Engineer: The site on this Ig-like domain-containing protein mixes aromatic and aliphatic side chains on its strands with charged ones on nearby loops. How does a helical minibinder cover the greasy groups while satisfying the polar ones?

The target sequence is: GDSVTQTEGVVTLPEKASLTLKCTYQSSYSGFLLWYVQYQNKELEMLLKSSLGNQKVTSRGFEATHISSDSSFHLQKSSGQTSDSAVYYCALSDK

The 83-residue starting binder is: SLQEKKEELERVRQRARRFQQLIQQARRYLERLERAGGGAEVRRAIRRTQEYKMRLVATITNLQERQEELEEEIEEEERRLNQ

Backbone model:
Amino acid sequence: GDSVTQTEGVVTLPEKASLTLKCTYQSSYSGFLLWYVQYQNKELEMLLKSSLGNQKVTSRGFEATHISSDSSFHLQKSSGQTSDSAVYYCALSDK
Amino acid sequence: SLQEKKEELERVRQRARRFQQLIQQARRYLERLERAGGGAEVRRAIRRTQEYKMRLVATITNLQERQEELEEEIEEEERRLNQ
């Protein structure tokens, strides 16, 4: 079956620190890759969504590049804020 | 039918809300385990709970995709019926 492996998603981030969270996947399907963020006491929110094909997506200062040859969708933010402290999740869509 | 799709959409939304609650519970349990620290038994529990939480996230992802599909189908059908 399909699976995702990611860096531990609990992030406590000092002001101006960079953030990098790794995500790799195992799948032979053609769907979307996603990063979610969950701030304290809030529901899971979609942060980034990539279609099939090699693609860089950005939102709220975050970016991730889907690299099919590496099976990766790593999340990055070069200048984070303390308000970016949250739990982050990498996921695959089945479509 | 349009009514059947609207009923399914409500069931999908309700299930998504329940899974959001489960993810929060798993997150709180992980926080307790990480504070406990230490031995191999706690590390195994952390790993199992992380795996469980990721399965919940996969389910939420699928529910959100189905919700989007239904919303589009309902919108298209309502447009068709209004012509």

Analyst: Each step compares a change in the binder with the incumbent, the best design so far. All structures and binding outcomes here are computed, not measured.

Engineer: Binder I23, on helix 1, grazes target Q38, L44 and Y89. Could I23F strengthen binding?

Analyst: No, it is predicted to weaken binding. The ring packs against all three, so added contact alone is no guide to the outcome.

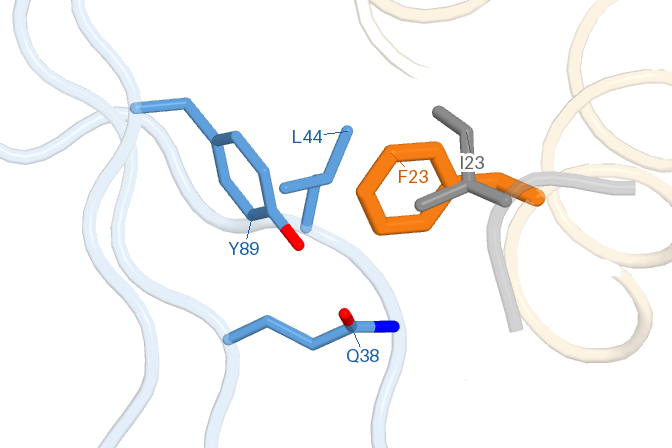
I23F, with the old side chain in gray, the new one in orange, and target Q38, L44 and Y89 in blue. In every panel, a dashed line is a polar contact in that particular model; a bond that most other predictions lack is treated as absent in the text.

Engineer: On helix 2, E68 forms a salt bridge with target K49. Can I order E68Q without risking binding?

Analyst: No, predicted binding drops sharply, and no reliable bound arrangement emerges. Glutamine lacks the charge, which suggests that the starting interface leans on that bridge.

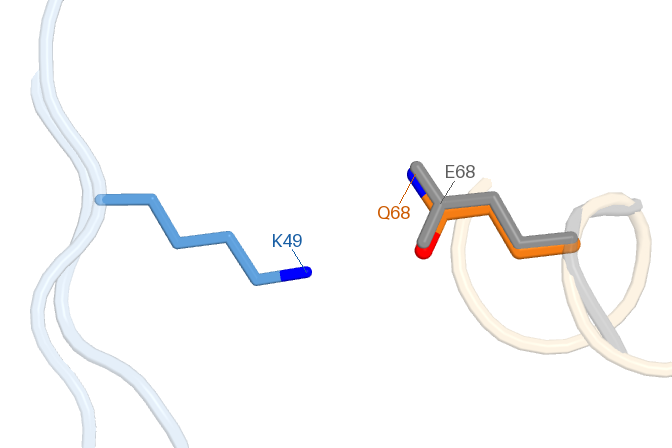
E68Q laid onto the incumbent's pose, beside target K49.

Engineer: T61, on helix 2, hydrogen-bonds to target Y36 and rests against S93. How does T61W stack up against the incumbent?

Analyst: Far behind in predicted binding, with no dependable placement. Tryptophan is probably too large to fit between helix and sheet.

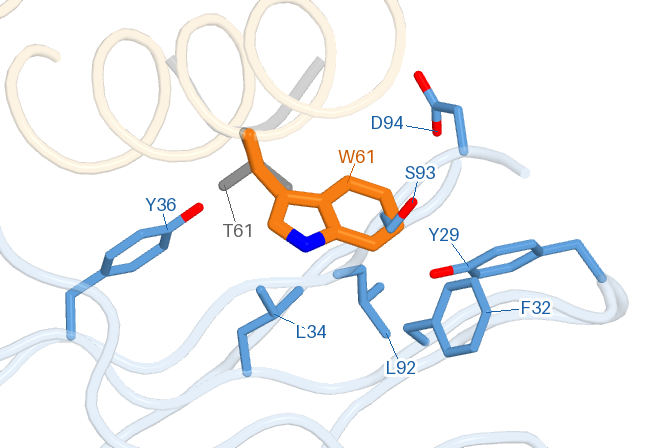
T61W laid onto the incumbent's pose, near target L34, Y36 and S93.

Engineer: Q24, on helix 1, hydrogen-bonds to the backbone of target K42. Could Q24Y boost affinity?

Analyst: No, computed affinity falls. Tyrosine only brushes target N41, and binder R27 loses its hold on target Q38 and V87. The lost backbone hydrogen bonds may be the cost.

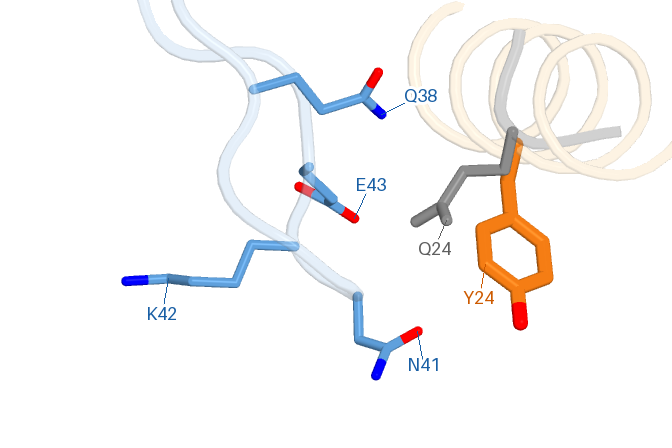
Q24Y beside target N41, K42 and E43.

Engineer: Back to I23 and its light contact with target Q38, L44 and Y89. Is I23Y safe to order?

Analyst: No, binding is expected to fall steeply, and the docking becomes uncertain. Beyond the ring's bulk, the hydroxyl may be buried without a partner.

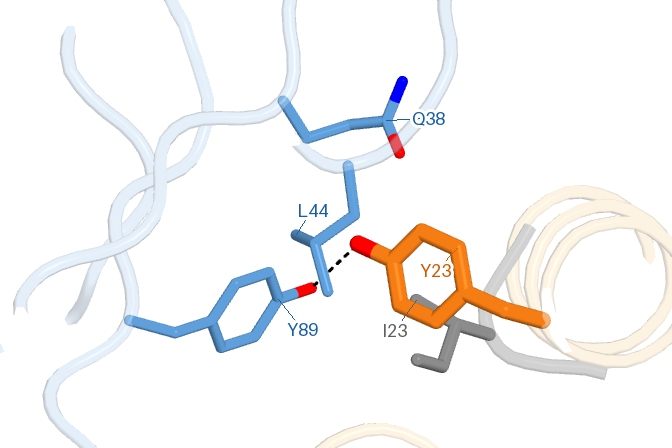
I23Y with target Q38, L44 and Y89.

Engineer: How does I23L, beside those same residues, compare with the incumbent?

Analyst: Behind it in modelled binding. Leucine packs against all three with nothing lost elsewhere, so the contacts don't explain the decline.

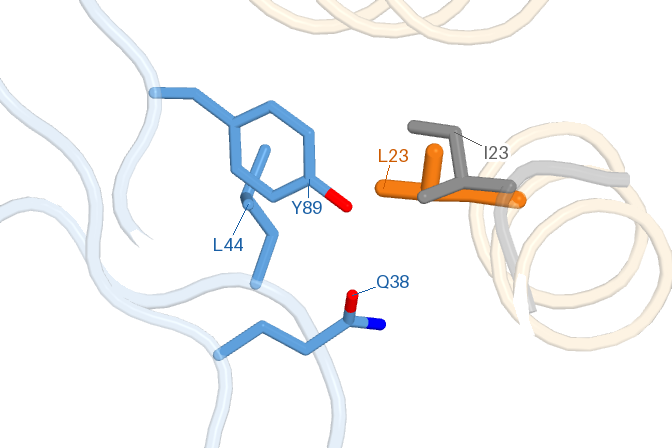
I23L with target Q38, L44 and Y89.

Engineer: V57, on helix 2, nestles against target Y36, L44 and Y89. Could V57W improve binding?

Analyst: No, a large loss is predicted, with no convincing complex. Valine probably fills this hydrophobic space already, leaving no room for an indole.

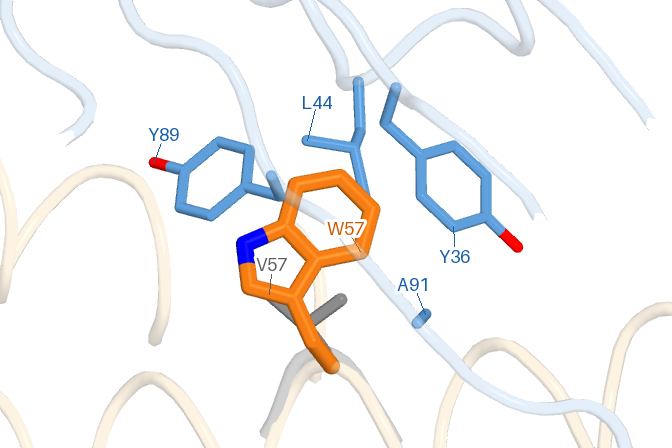
V57W laid onto the incumbent's pose, among target Y36, L44 and Y89.

Engineer: M54, on helix 2, just reaches target Q6, Y89 and C90. Can I order M54W without losing binding?

Analyst: No, computed binding is much worse, and the binder has no clear placement. A rigid ring may clash where flexible methionine can bend away.

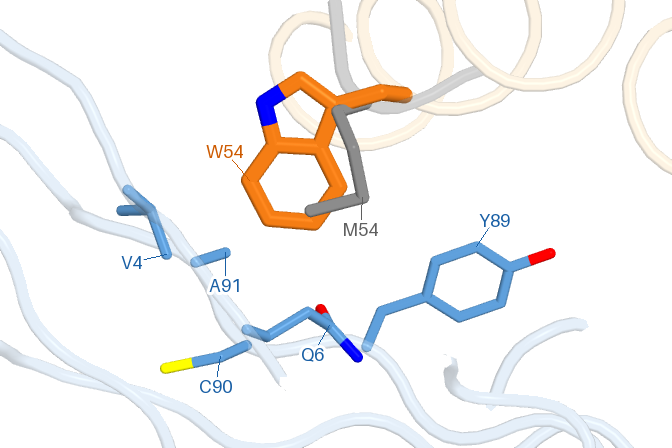
M54W near target Q6, Y89 and C90.

Engineer: T61A removes the hydroxyl that bonds to target Y36. Where does it stand against the incumbent?

Analyst: Ahead in predicted binding, so it becomes the incumbent. Alanine and binder Q64 now pack against target Y36, while binder K53 and M54 gain contacts with target Y89. A smaller side chain plausibly lets the helix seat better.

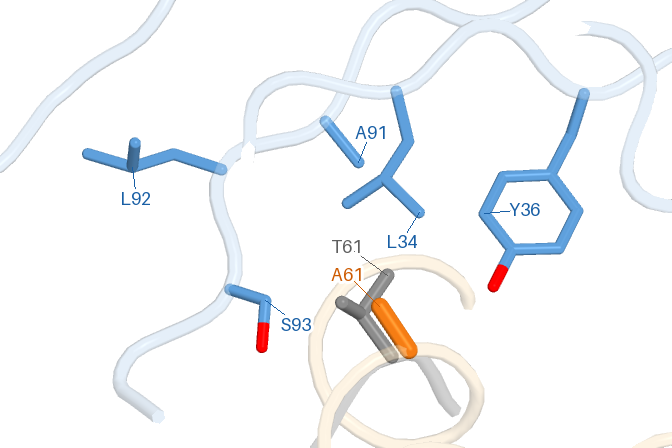
T61A near target L34, Y36 and S93.

Engineer: In that design, E65 on helix 2 touches target F32 and forms a salt bridge with K49. Could E65M raise affinity?

Analyst: Yes, predicted affinity rises, and the change is carried forward. Methionine lies across target F32, L34, M46 and K49, a largely greasy patch that seems to suit it better than a carboxylate.

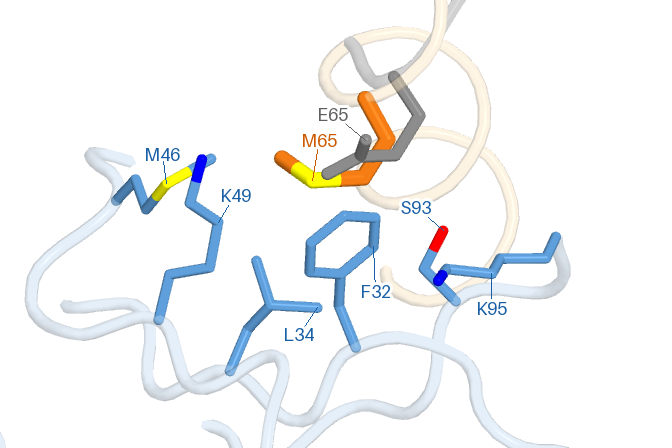
E65M with target F32, L34, M46 and K49.

Engineer: I23 now skims only target Q38 and L44. Can I safely order I23F on this background?

Analyst: Yes, binding is expected to hold about steady, though the incumbent stays. The ring again packs against target Q38, L44 and Y89. The altered helix 2 may make its bulk easier to tolerate.

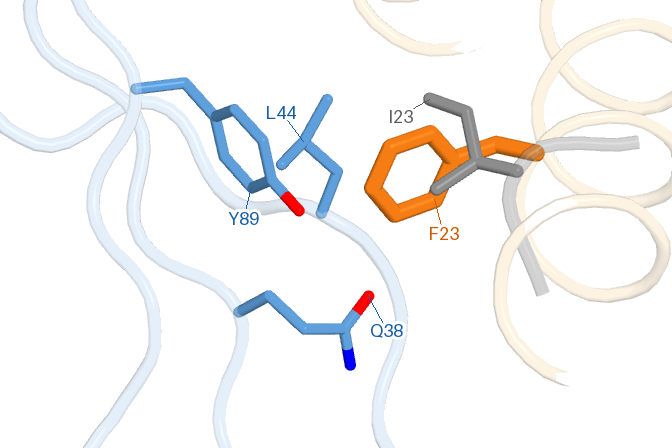
I23F beside target Q38, L44 and Y89.

Engineer: G39 sits in a binder loop with no lasting target contact. How does G39S compare?

Analyst: Roughly level in modelled binding, and it isn't kept. Serine makes no stable contact either, presumably being too far away.

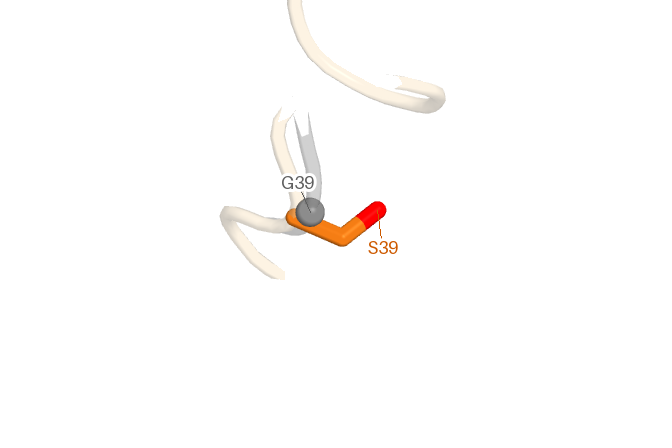
G39S, with no target residue close enough to draw.

Engineer: Q20, on helix 1, lies against target E43 and L44 and hydrogen-bonds to the L44 backbone. Could Q20T tighten binding?

Analyst: No, it is predicted to weaken binding greatly. Threonine keeps only the E43 contact and is probably too short to reach that backbone.

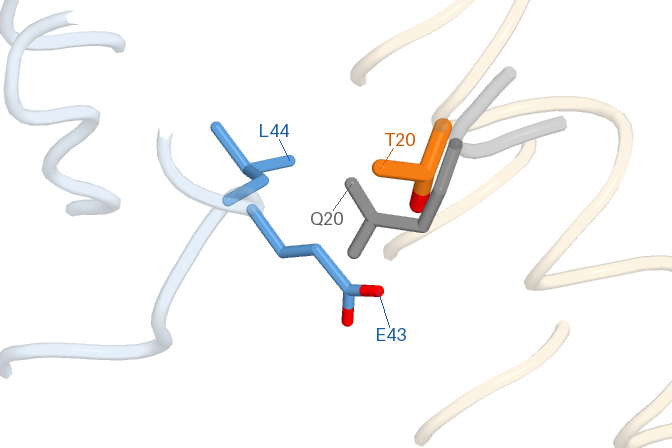
Q20T with target E43 and L44.

Engineer: E68 still pairs with target K49. Can I order E68M without worrying about binding?

Analyst: Yes, predicted binding stays about level, though the incumbent keeps E68. Methionine trades the bridge for packing against target M46. That contact, or support from binder A61 and M65, may explain why losing the charge is tolerated here, unlike with E68Q.

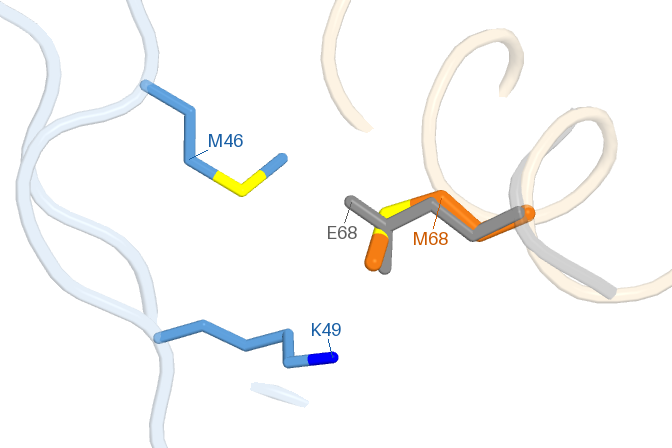
E68M with target M46 and K49.

Engineer: K53, on helix 2, hydrogen-bonds to target Y89 and leans against it. How does K53I stack up?

Analyst: Ahead in computed binding, making it the incumbent. Isoleucine keeps the packing without the hydrogen bond, and binder R27 shifts from target Q38 to V87. The aromatic ring may prefer a nonpolar neighbour to a partly buried charge.

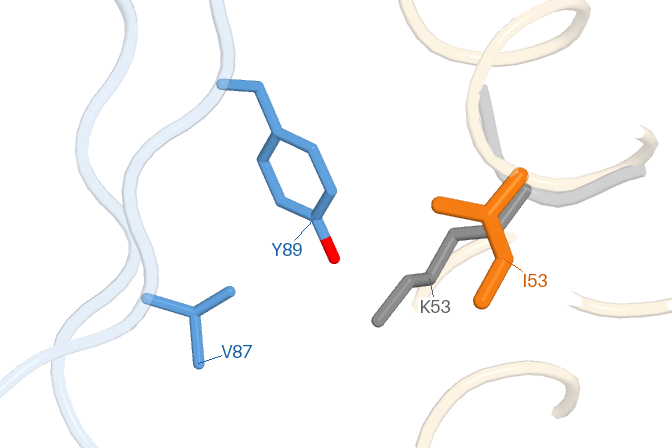
K53I with target V87 and Y89.

Engineer: Q64, on helix 2, hydrogen-bonds to target Y36 and touches both it and M46. Could Q64I boost binding?

Analyst: No, a large drop is predicted. Isoleucine still touches Y36, but the hydrogen bond and M46 contact go, as does the bridge from binder E68 to target K49. Glutamine likely helps position this stretch of helix.

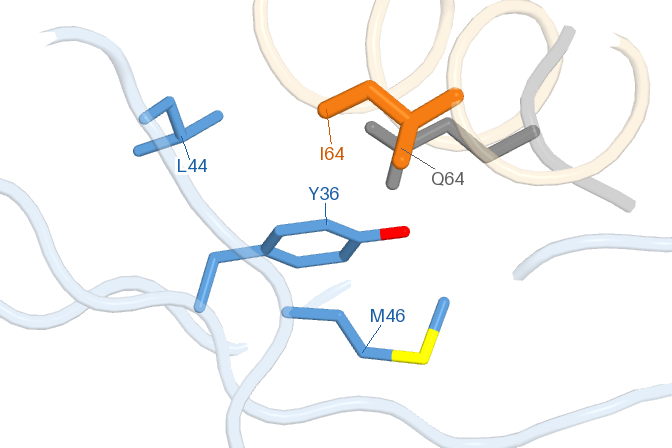
Q64I with target Y36, L44 and M46.

Engineer: R27, on helix 1, rests on target V87. Is R27Y a safe order?

Analyst: No, binding is expected to drop. Tyrosine keeps that contact and binder Q24 bonds to the target K42 backbone, but binder I60 leaves target Y36. The contacts offer no clear cause.

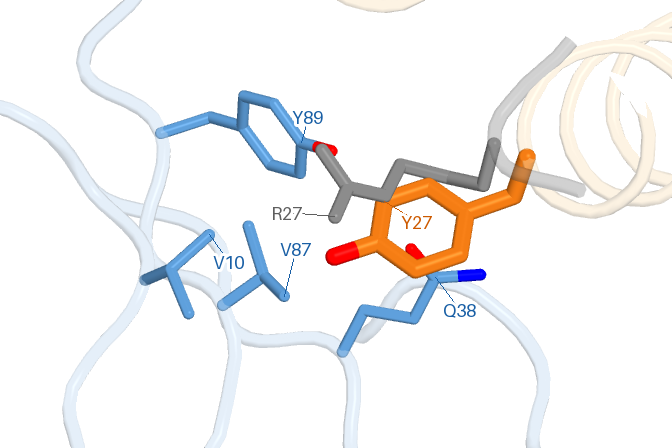
R27Y near target Q38, V87 and Y89.

Engineer: V57 still sits against target Y36, L44 and Y89. How does V57D fare against the incumbent?

Analyst: Far behind in predicted binding, with no trustworthy bound structure. Burying a carboxylate in that hydrophobic cluster is probably too costly.

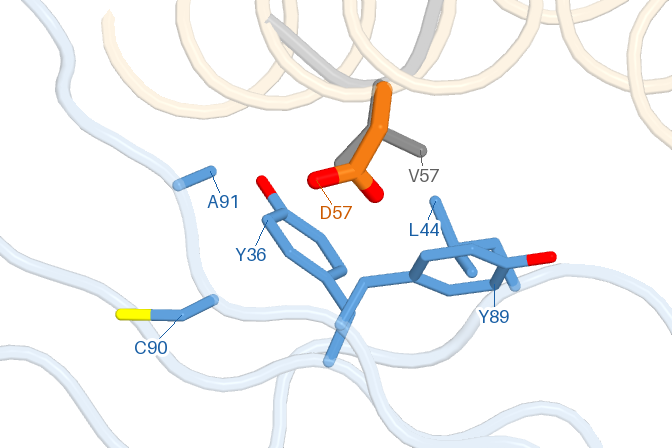
V57D laid onto the incumbent's pose, among target Y36, L44 and Y89.

Engineer: Which design is best overall?

Analyst: The one carrying T61A, E65M and K53I, which is predicted to bind far better than the start and has a confidently modelled interface.

Its sequence is: SLQEKKEELERVRQRARRFQQLIQQARRYLERLERAGGGAEVRRAIRRTQEYIMRLVATIANLQMRQEELEEEIEEEERRLNQ

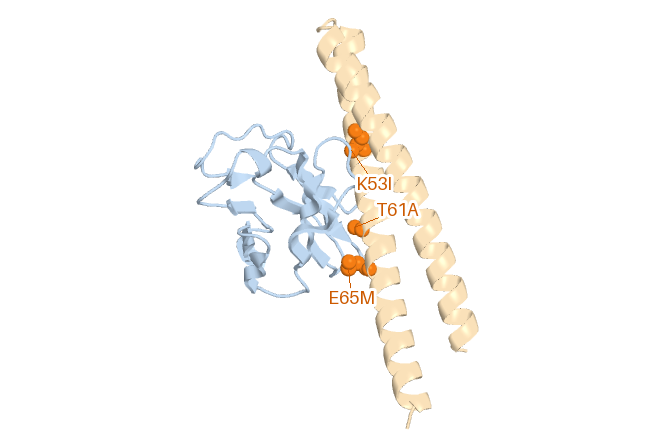
The whole final complex, with the target pale blue, the binder pale orange and the side chains that differ from the start as orange spheres.

Engineer: So what does this target want from a binder?

Analyst: The predictions favor a nonpolar face on helix 2, sized to fit the sheet: isoleucine at 53 against target Y89, compact valine at 57 among target Y36, L44 and Y89, small alanine at 61, and flexible methionine at 65 over target F32, L34 and M46.

They also favor keeping two binder glutamines as hydrogen-bonding anchors, Q20 to the target L44 backbone and Q64 to target Y36. Binder E68 and E69 pair with target K49 and K95, although methionine is tolerated at 68 with A61 and M65 present. On helix 1, nothing tried beats I23, Q24 or R27.

They disfavor tryptophan at binder positions 54, 57 and 61, tyrosine at 23, 24 and 27, a carboxylate at 57, glutamine at 68 in the starting design, and shorter, branched replacements for either anchor.